# Shaping a minibinder for a Mycobacterium two-component sensor kinase

Target kinase: MLEQVGLGPAVKQLAASTAQRSGIKISTDIDYPIRSGIDPIVFGVVRELLSNVVRHSGATTASVRLGITDEKCVLDVADDGVGVTGDTMARRLGEGHIGLASHRARVDAAGGVLVFLATPRGTHVCVELPLKR

Starting binder: MTIEEFKRAIEEAIKEIEESDDPYEAFQKTYPRLQELAARALEDDEDDPELRRALAREMIRLYREYMRIVRERKRERRRQ

The predicted pose of the binder on its target:
């Protein structure tokens, strides 16, 4: 699928199927009309983040934004579920938050960055990855 | 708190990490405080996705600069 339709349509389809299975309203804002060598990394991150929204957040809504800015892929996944405090987030990052730690390592190895933004309501994960062939 | 005030806090955190003898320890002290500041800014402006994204991009900038500092110090140690 990813190789056949590209990352943008694949993420849109993943968000739609996740919403149907879970009952969570998932909005998408996707503007990624290219193919890049980082696409499998980004798709894996989106899949893990949406899985976490379904399993762990108690969210009723989530959003996925995928675009290109300054020759970088920019991904934002946010939900309205349970949030975490800044102290708790820092501890979990230091302790290797298992599900995201492996994806962050893949993002880091590709020259990108993955961060959480702890919020009073929900979670926001932001990823930037430089585009490559 | 405004995005400009948060950007200044990020700049100060980057300086603290760069001037520290132990950038990992400095990062571990400053990152949770910045997360708390970001959370407070969002309490004032609930459901502002542009502010949320701007704050997240600043946290990305901090992490990227932290990694640059760590890598630069590793290269310096190898040259000794």
């Amino acid at each position: 699928m990813l190789e056949q339709v590209g990352l943008g349509p694949a993420v849109k389809q993943l968000a739609a199927s996740t919403a149907q299975r879970s009952g969570i309203k998932i909005s998408t804002d996707i503007d990624y009309p290219i193919r890049s060598g980082i696409d499998p990394i980004v798709f894996g991150v989106v899949r893990e983040l949406l899985s976490n929204v379904v399993r762990h957040s108690g969210a009723t809504t989530a959003s996925v934004r995928l675009g290109i800015t300054d020759e970088k892929c920019v991904l934002d996944v946010a939900d309205d579920g349970v949030g975490v405090t800044g102290d708790t987030m820092a501890r979990r990052l230091g302790e290797g938050h298992i599900g995201l730690a492996s994806h962050r390592a893949r993002v880091d190895a590709a020259g990108g960055v993955l961060v959480f933004l702890a919020t009073p309501r929900g979670t926001h994960v932001c990823v930037e990855l430089p585009l490559k062939r | 708190m405004t995005i400009e005030e948060f950007k200044r806090a990020i700049e100060e955190a980057i300086k603290e990490i760069e001037e520290s003898d132990d950038p990992y320890e400095a990062f571990q002290k400053t990152y949770p405080r910045l997360q708390e500041l970001a959370a407070r800014a969002l309490e004032d402006d609930e459901d502002d996705p542009e502010l949320r994204r701007a704050l997240a991009r600043e946290m990305i900038r901090l992490y990227r600069e932290y990694m640059r500092i760590v890598r630069e110090r590793k290269r310096e140690r190898r040259r000794q």

All structures and outcomes here are computed predictions, and none has been confirmed by experiment.

## Helix 3 and the loop before it

Q: Binder R53 lies against the target's R65 and D76, while R57 grazes target E128. Do R53N and R57Y undermine what the template, the best design so far, already does well?

A: Yes, they are predicted to undermine it, so the template stays. The design cannot be placed reliably, which leaves the cause unclear.

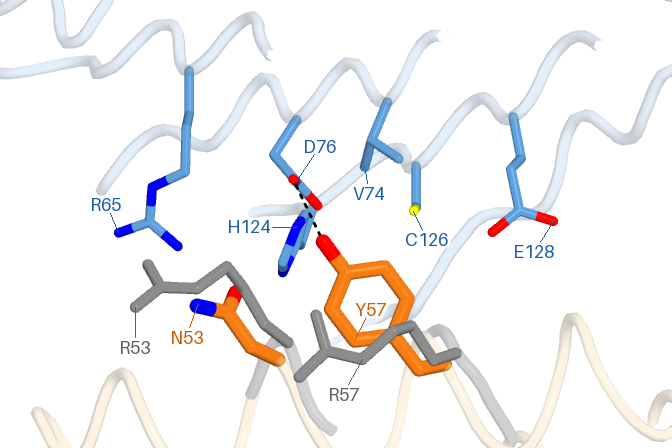
R53N and R57Y near target R65, D76 and E128, with old side chains gray, new ones orange and target residues blue. In every panel, a dashed line is a polar contact in that particular model; the text counts only contacts that most of the models share.

Q: Binder E46 forms a salt bridge with target R121, and A56 rests on target C126. With E46G and A56I, does the design bind more tightly?

A: Yes, far more tightly in the prediction, and it becomes the template. The salt bridge goes, but I56 reaches target L117 as well as C126. The larger side chain probably covers this hydrophobic strand surface better, though the two changes are not separated.

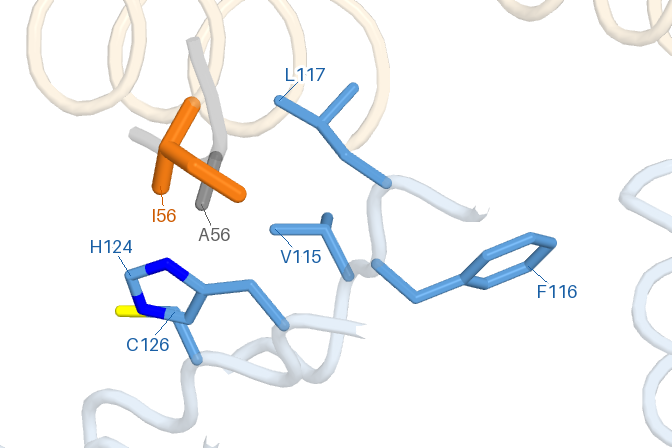
A56I among target V115, L117 and C126.

## Where both helices meet the target's strands

Q: Binder Q35 touches target F116 and L117 and hydrogen-bonds to F116's backbone; binder R53 sits near the like-charged target R65. How do Q35S and R53V affect the binder?

A: It probably falls far below the template. S35 only brushes those residues, and V53 has no lasting contact. Serine may be too short for the backbone bond.

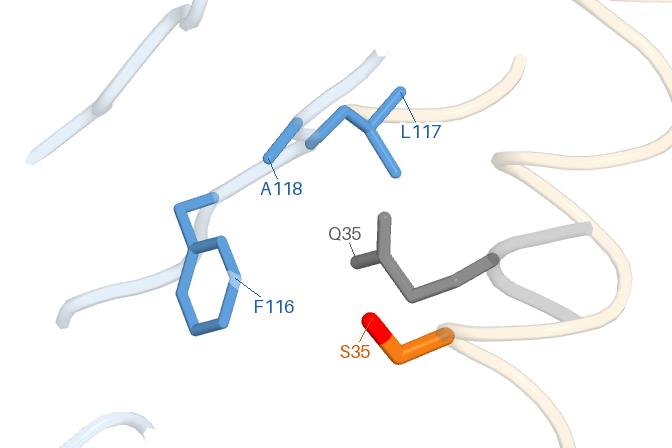
Q35S beside target F116, L117 and A118.

Q: Binder I60 rests on target V113, V115 and E128, and R71 hydrogen-bonds to target D108's backbone. Do I60N and R71W undermine the template's strengths?

A: Yes, severely, by prediction. No reliable binding arrangement emerges. Polar asparagine may suit the valines poorly, and tryptophan may not reproduce arginine's bond.

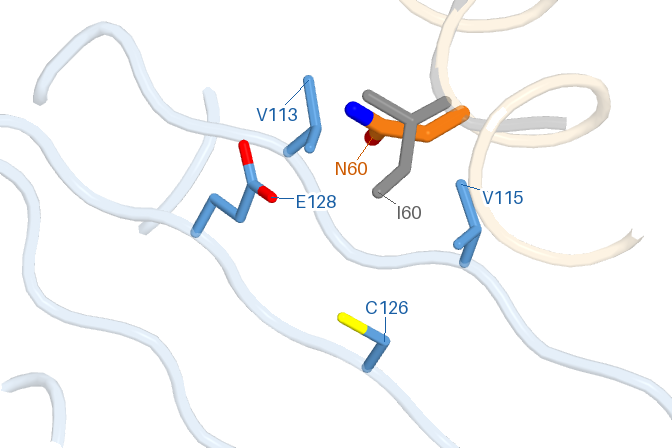
I60N laid onto the template's pose, near target V113, V115 and E128.

Q: Binder Q35 bonds to target F116's backbone, while L42 skims target L117, T119 and R121. Do Q35E and L42I tighten binding?

A: No, predicted binding is much weaker. E35 loses the bond, and I42 only grazes target T119. Unlike glutamine, charged glutamate cannot donate a hydrogen bond, which may explain the loss.

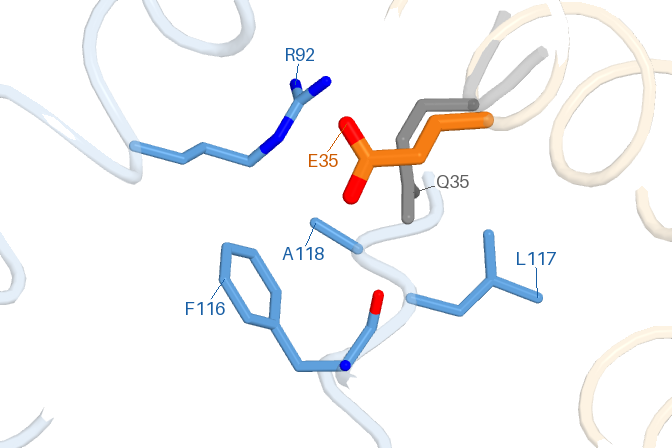
Q35E near target R92, F116 and L117.

## The loop and the length of helix 3

Q: Binder G46 grazes target R121, and R71 bonds to target D108's backbone. How does a design with G46T and R71N compare?

A: It probably underperforms the template. T46 still grazes target R121, but N71 holds no steady contact, perhaps because it lacks arginine's reach.

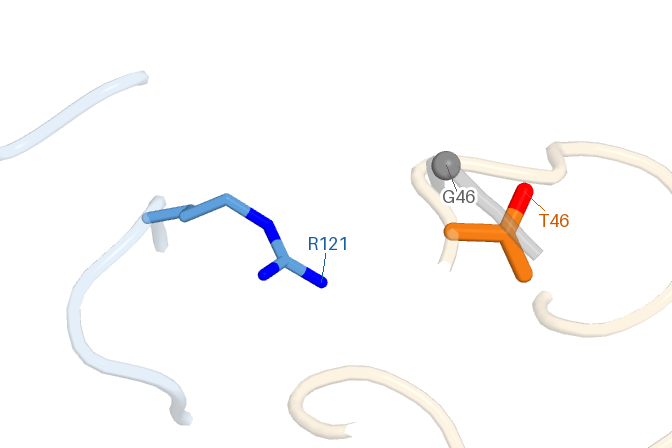
G46T beside target R121.

Q: Binder R73 and K74 have no lasting target contact. Do R73I and K74E undermine the template?

A: Yes, the prediction worsens. Neither new residue engages the target either. Binder Y31 and Q35 lose some packing, but the contacts do not explain why.

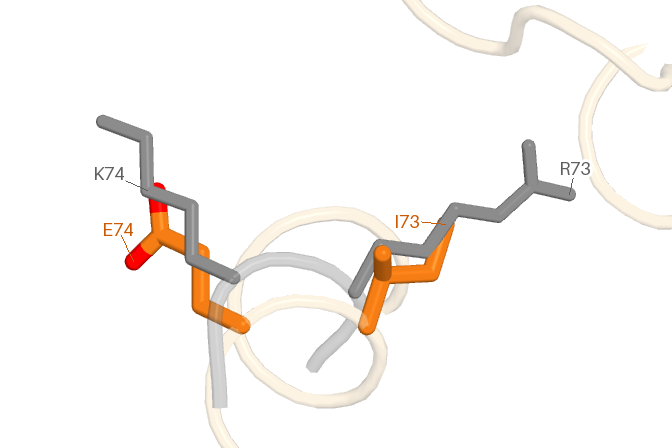
R73I and K74E, with no target residue close enough to draw.

Q: Binder I56 covers target L117 and C126, and I60 meets target V113, V115 and E128. Is binding tighter with I56A and I60V?

A: No, it is modelled as looser. V60 keeps those partners and adds target C126, whereas A56 hardly reaches the surface. This suggests that bulk at 56 matters.

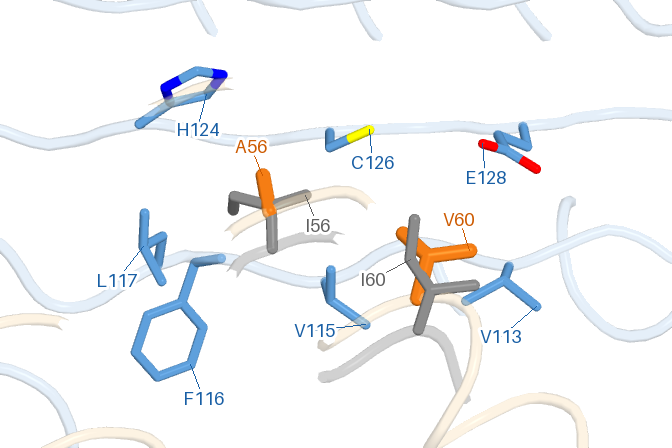
I56A and I60V over target V113, V115, L117 and C126.

Q: Binder G46 brushes target R121; Y63 lies against target R104, D108, V113 and V115, hydrogen-bonding to D108. What is the effect of G46D and Y63Q?

A: The design probably trails the template, although D46 forms a salt bridge with target R121. Q63 keeps the hydrogen bond but packs only against target V113, so the ring's broad coverage likely matters.

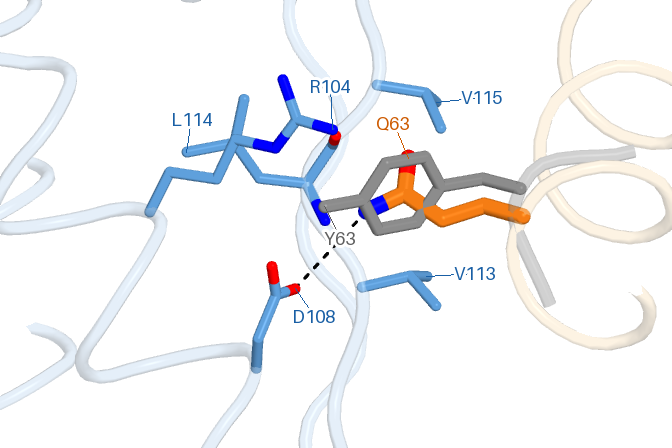
Y63Q near target R104, D108, V113 and V115.

## The strands and their margins

Q: Binder Q35 bonds to target F116's backbone; R64 touches target V113 and pairs with E128, near K72. Do Q35L and R64A undermine what the template does well?

A: Yes, the computed loss is large. Both new side chains make only faint contact, and the binder shifts. Losing the hydrogen bond and salt bridge together plausibly removes two anchors.

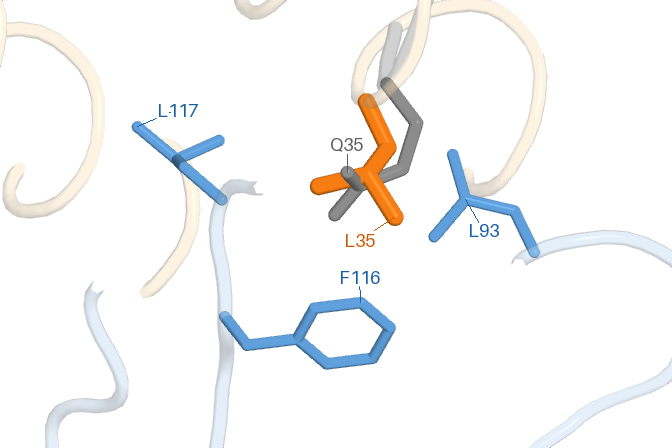
Q35L near target L93, F116 and L117, with the old binder laid onto the new pose.

Q: Binder Q35 and Y63 hydrogen-bond to target F116 and D108, respectively. Do Q35W and Y63N give tighter binding?

A: No, expected binding is far weaker, with no dependable placement. Tryptophan may crowd the strand, while asparagine probably cannot cover what tyrosine does.

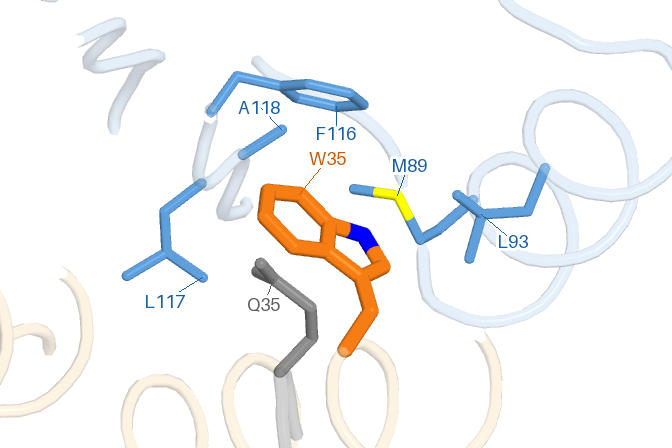
Q35W near target M89, L93 and F116.

Q: Binder L42 skims target L117, T119 and R121, while R64 meets target V113 and E128. How does the binder fare with L42G and R64G?

A: Probably far worse than the template, and its position is uncertain. Glycine removes both side chains and may also destabilize both helices.

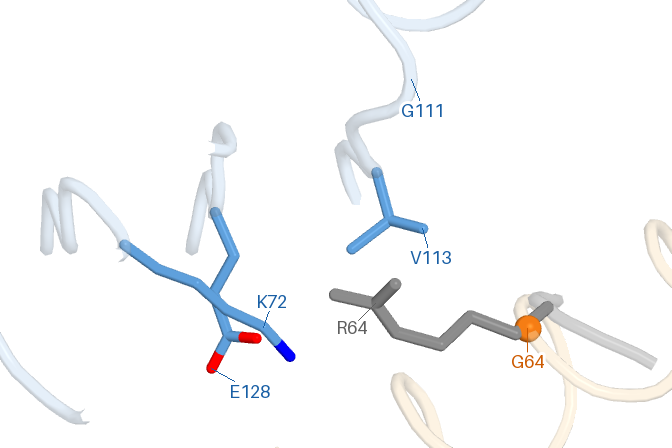
R64G near target K72, V113 and E128.

Q: Binder R52 leans on target H124, and L55 grazes target L117. Do R52Q and L55F undermine the template?

A: Yes, the predicted damage is large. Q52 hydrogen-bonds to target H124 and F55 still only grazes L117, while binder Y31, Q35 and M59 lose packing. The bulkier ring may disturb how the helices sit.

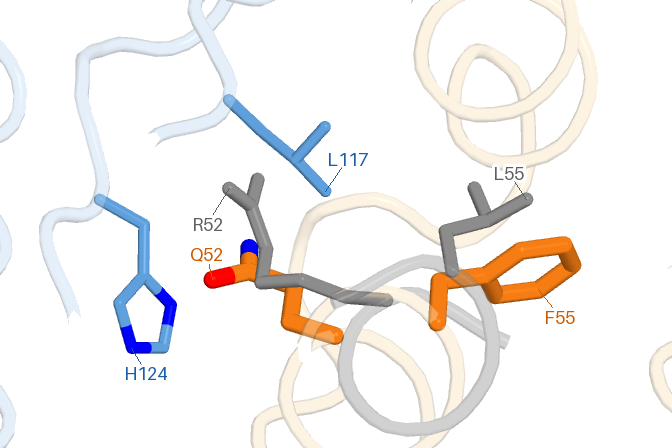
R52Q and L55F beside target L117 and H124.

## The target's helices and loops

Q: On binder helix 2, P32 has no steady contact and A39 touches target T119. Does the design with P32I and A39K bind more tightly?

A: Yes, predicted binding tightens, and this becomes the template. I32 meets G86, M89 and A90 on a target helix, and K39 spans target T119 and P120. The added packing may help, as may removing a proline from the binder's helix.

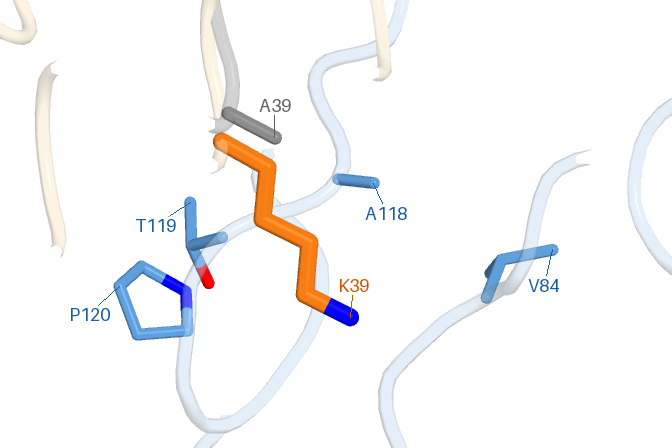
A39K beside target A118, T119 and P120.

Q: Binder I60 contacts target V113, V115 and E128, and R64 forms a salt bridge with that glutamate. How do I60M and R64F affect the design?

A: It probably underperforms the template. M60 adds target C126 and F64 touches target V113, but the salt bridge disappears. The extra packing may not repay that loss.

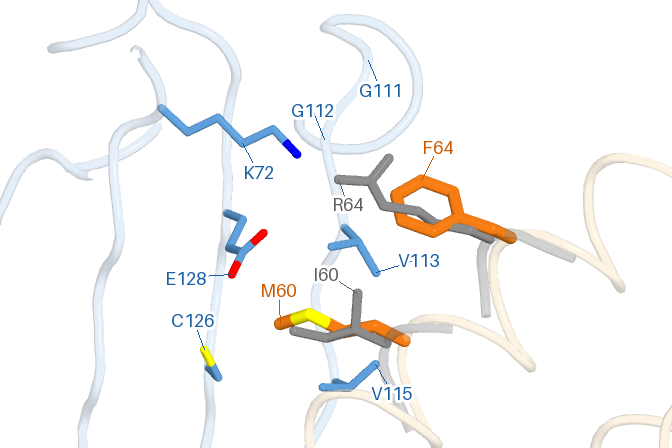
I60M and R64F near target V113, C126 and E128.

Q: Binder E43 touches target P120; R52 lies along target T119 and H124, hydrogen-bonding to the latter. Do E43D and R52E undermine the template?

A: Yes, greatly, in the prediction. D43 keeps target P120, and E52 keeps target H124 but loses T119. So small a contact change hardly explains the drop; the charge reversal may contribute.

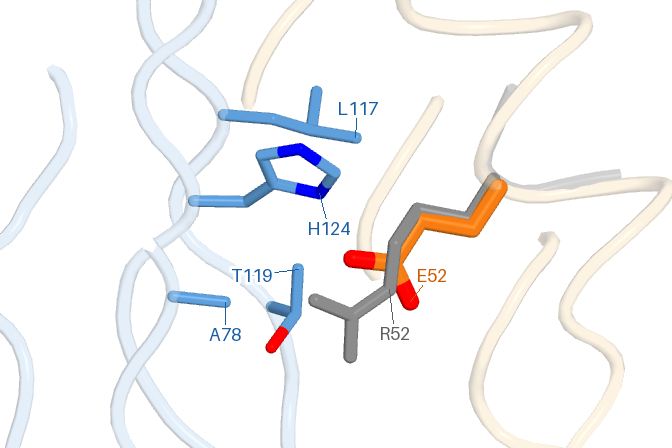
R52E near target L117, T119 and H124.

Q: Binder Q35 now touches target M89, F116 and L117 and bonds to the F116 and A118 backbone; binder M67 grazes target D108. Do Q35N and M67Q tighten binding?

A: Yes, modelled binding is tighter, and both changes are kept. N35 preserves both backbone bonds, while Q67 adds a hydrogen bond to target D108. Retaining one amide and adding another likely helps, though neither can be credited alone.

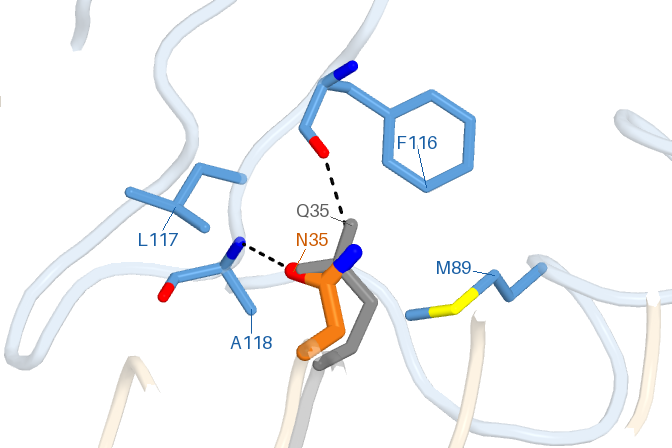
Q35N beside target M89, F116, L117 and A118.

## The whole interface

The best design carries P32I, Q35N, A39K, E46G, A56I and M67Q. It is predicted to far outperform the starting binder, with a confidently modelled interface.

Final binder: MTIEEFKRAIEEAIKEIEESDDPYEAFQKTYIRLNELAKRALEDDGDDPELRRALIREMIRLYREYQRIVRERKRERRRQ

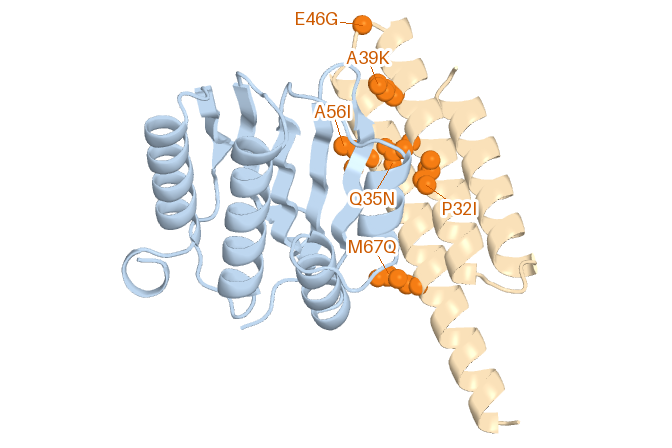
The final complex, with the target pale blue, the binder pale orange and side chains that differ from the start as orange spheres.

On binder helix 3, the predictions favor isoleucines at 56 and 60 over the target's hydrophobic V113, V115, L117 and C126. They also favor tyrosine at 63 and glutamine at 67, both bonding to target D108, and keeping the arginines at 52, 64 and 71.

On helix 2, they favor a neutral amide at 35 for the backbone of target F116 and A118, a hydrophobic residue at 32 against target M89 and A90, and a long side chain at 39 reaching target P120. A salt bridge from binder position 46 appears dispensable.

Because the changes come in pairs, each single-position preference is an inference. With that caution, the predictions argue against losing the amide at 35, shrinking 56 or 63, making 60 polar, reversing the charge at 52, or putting glycine into the helices.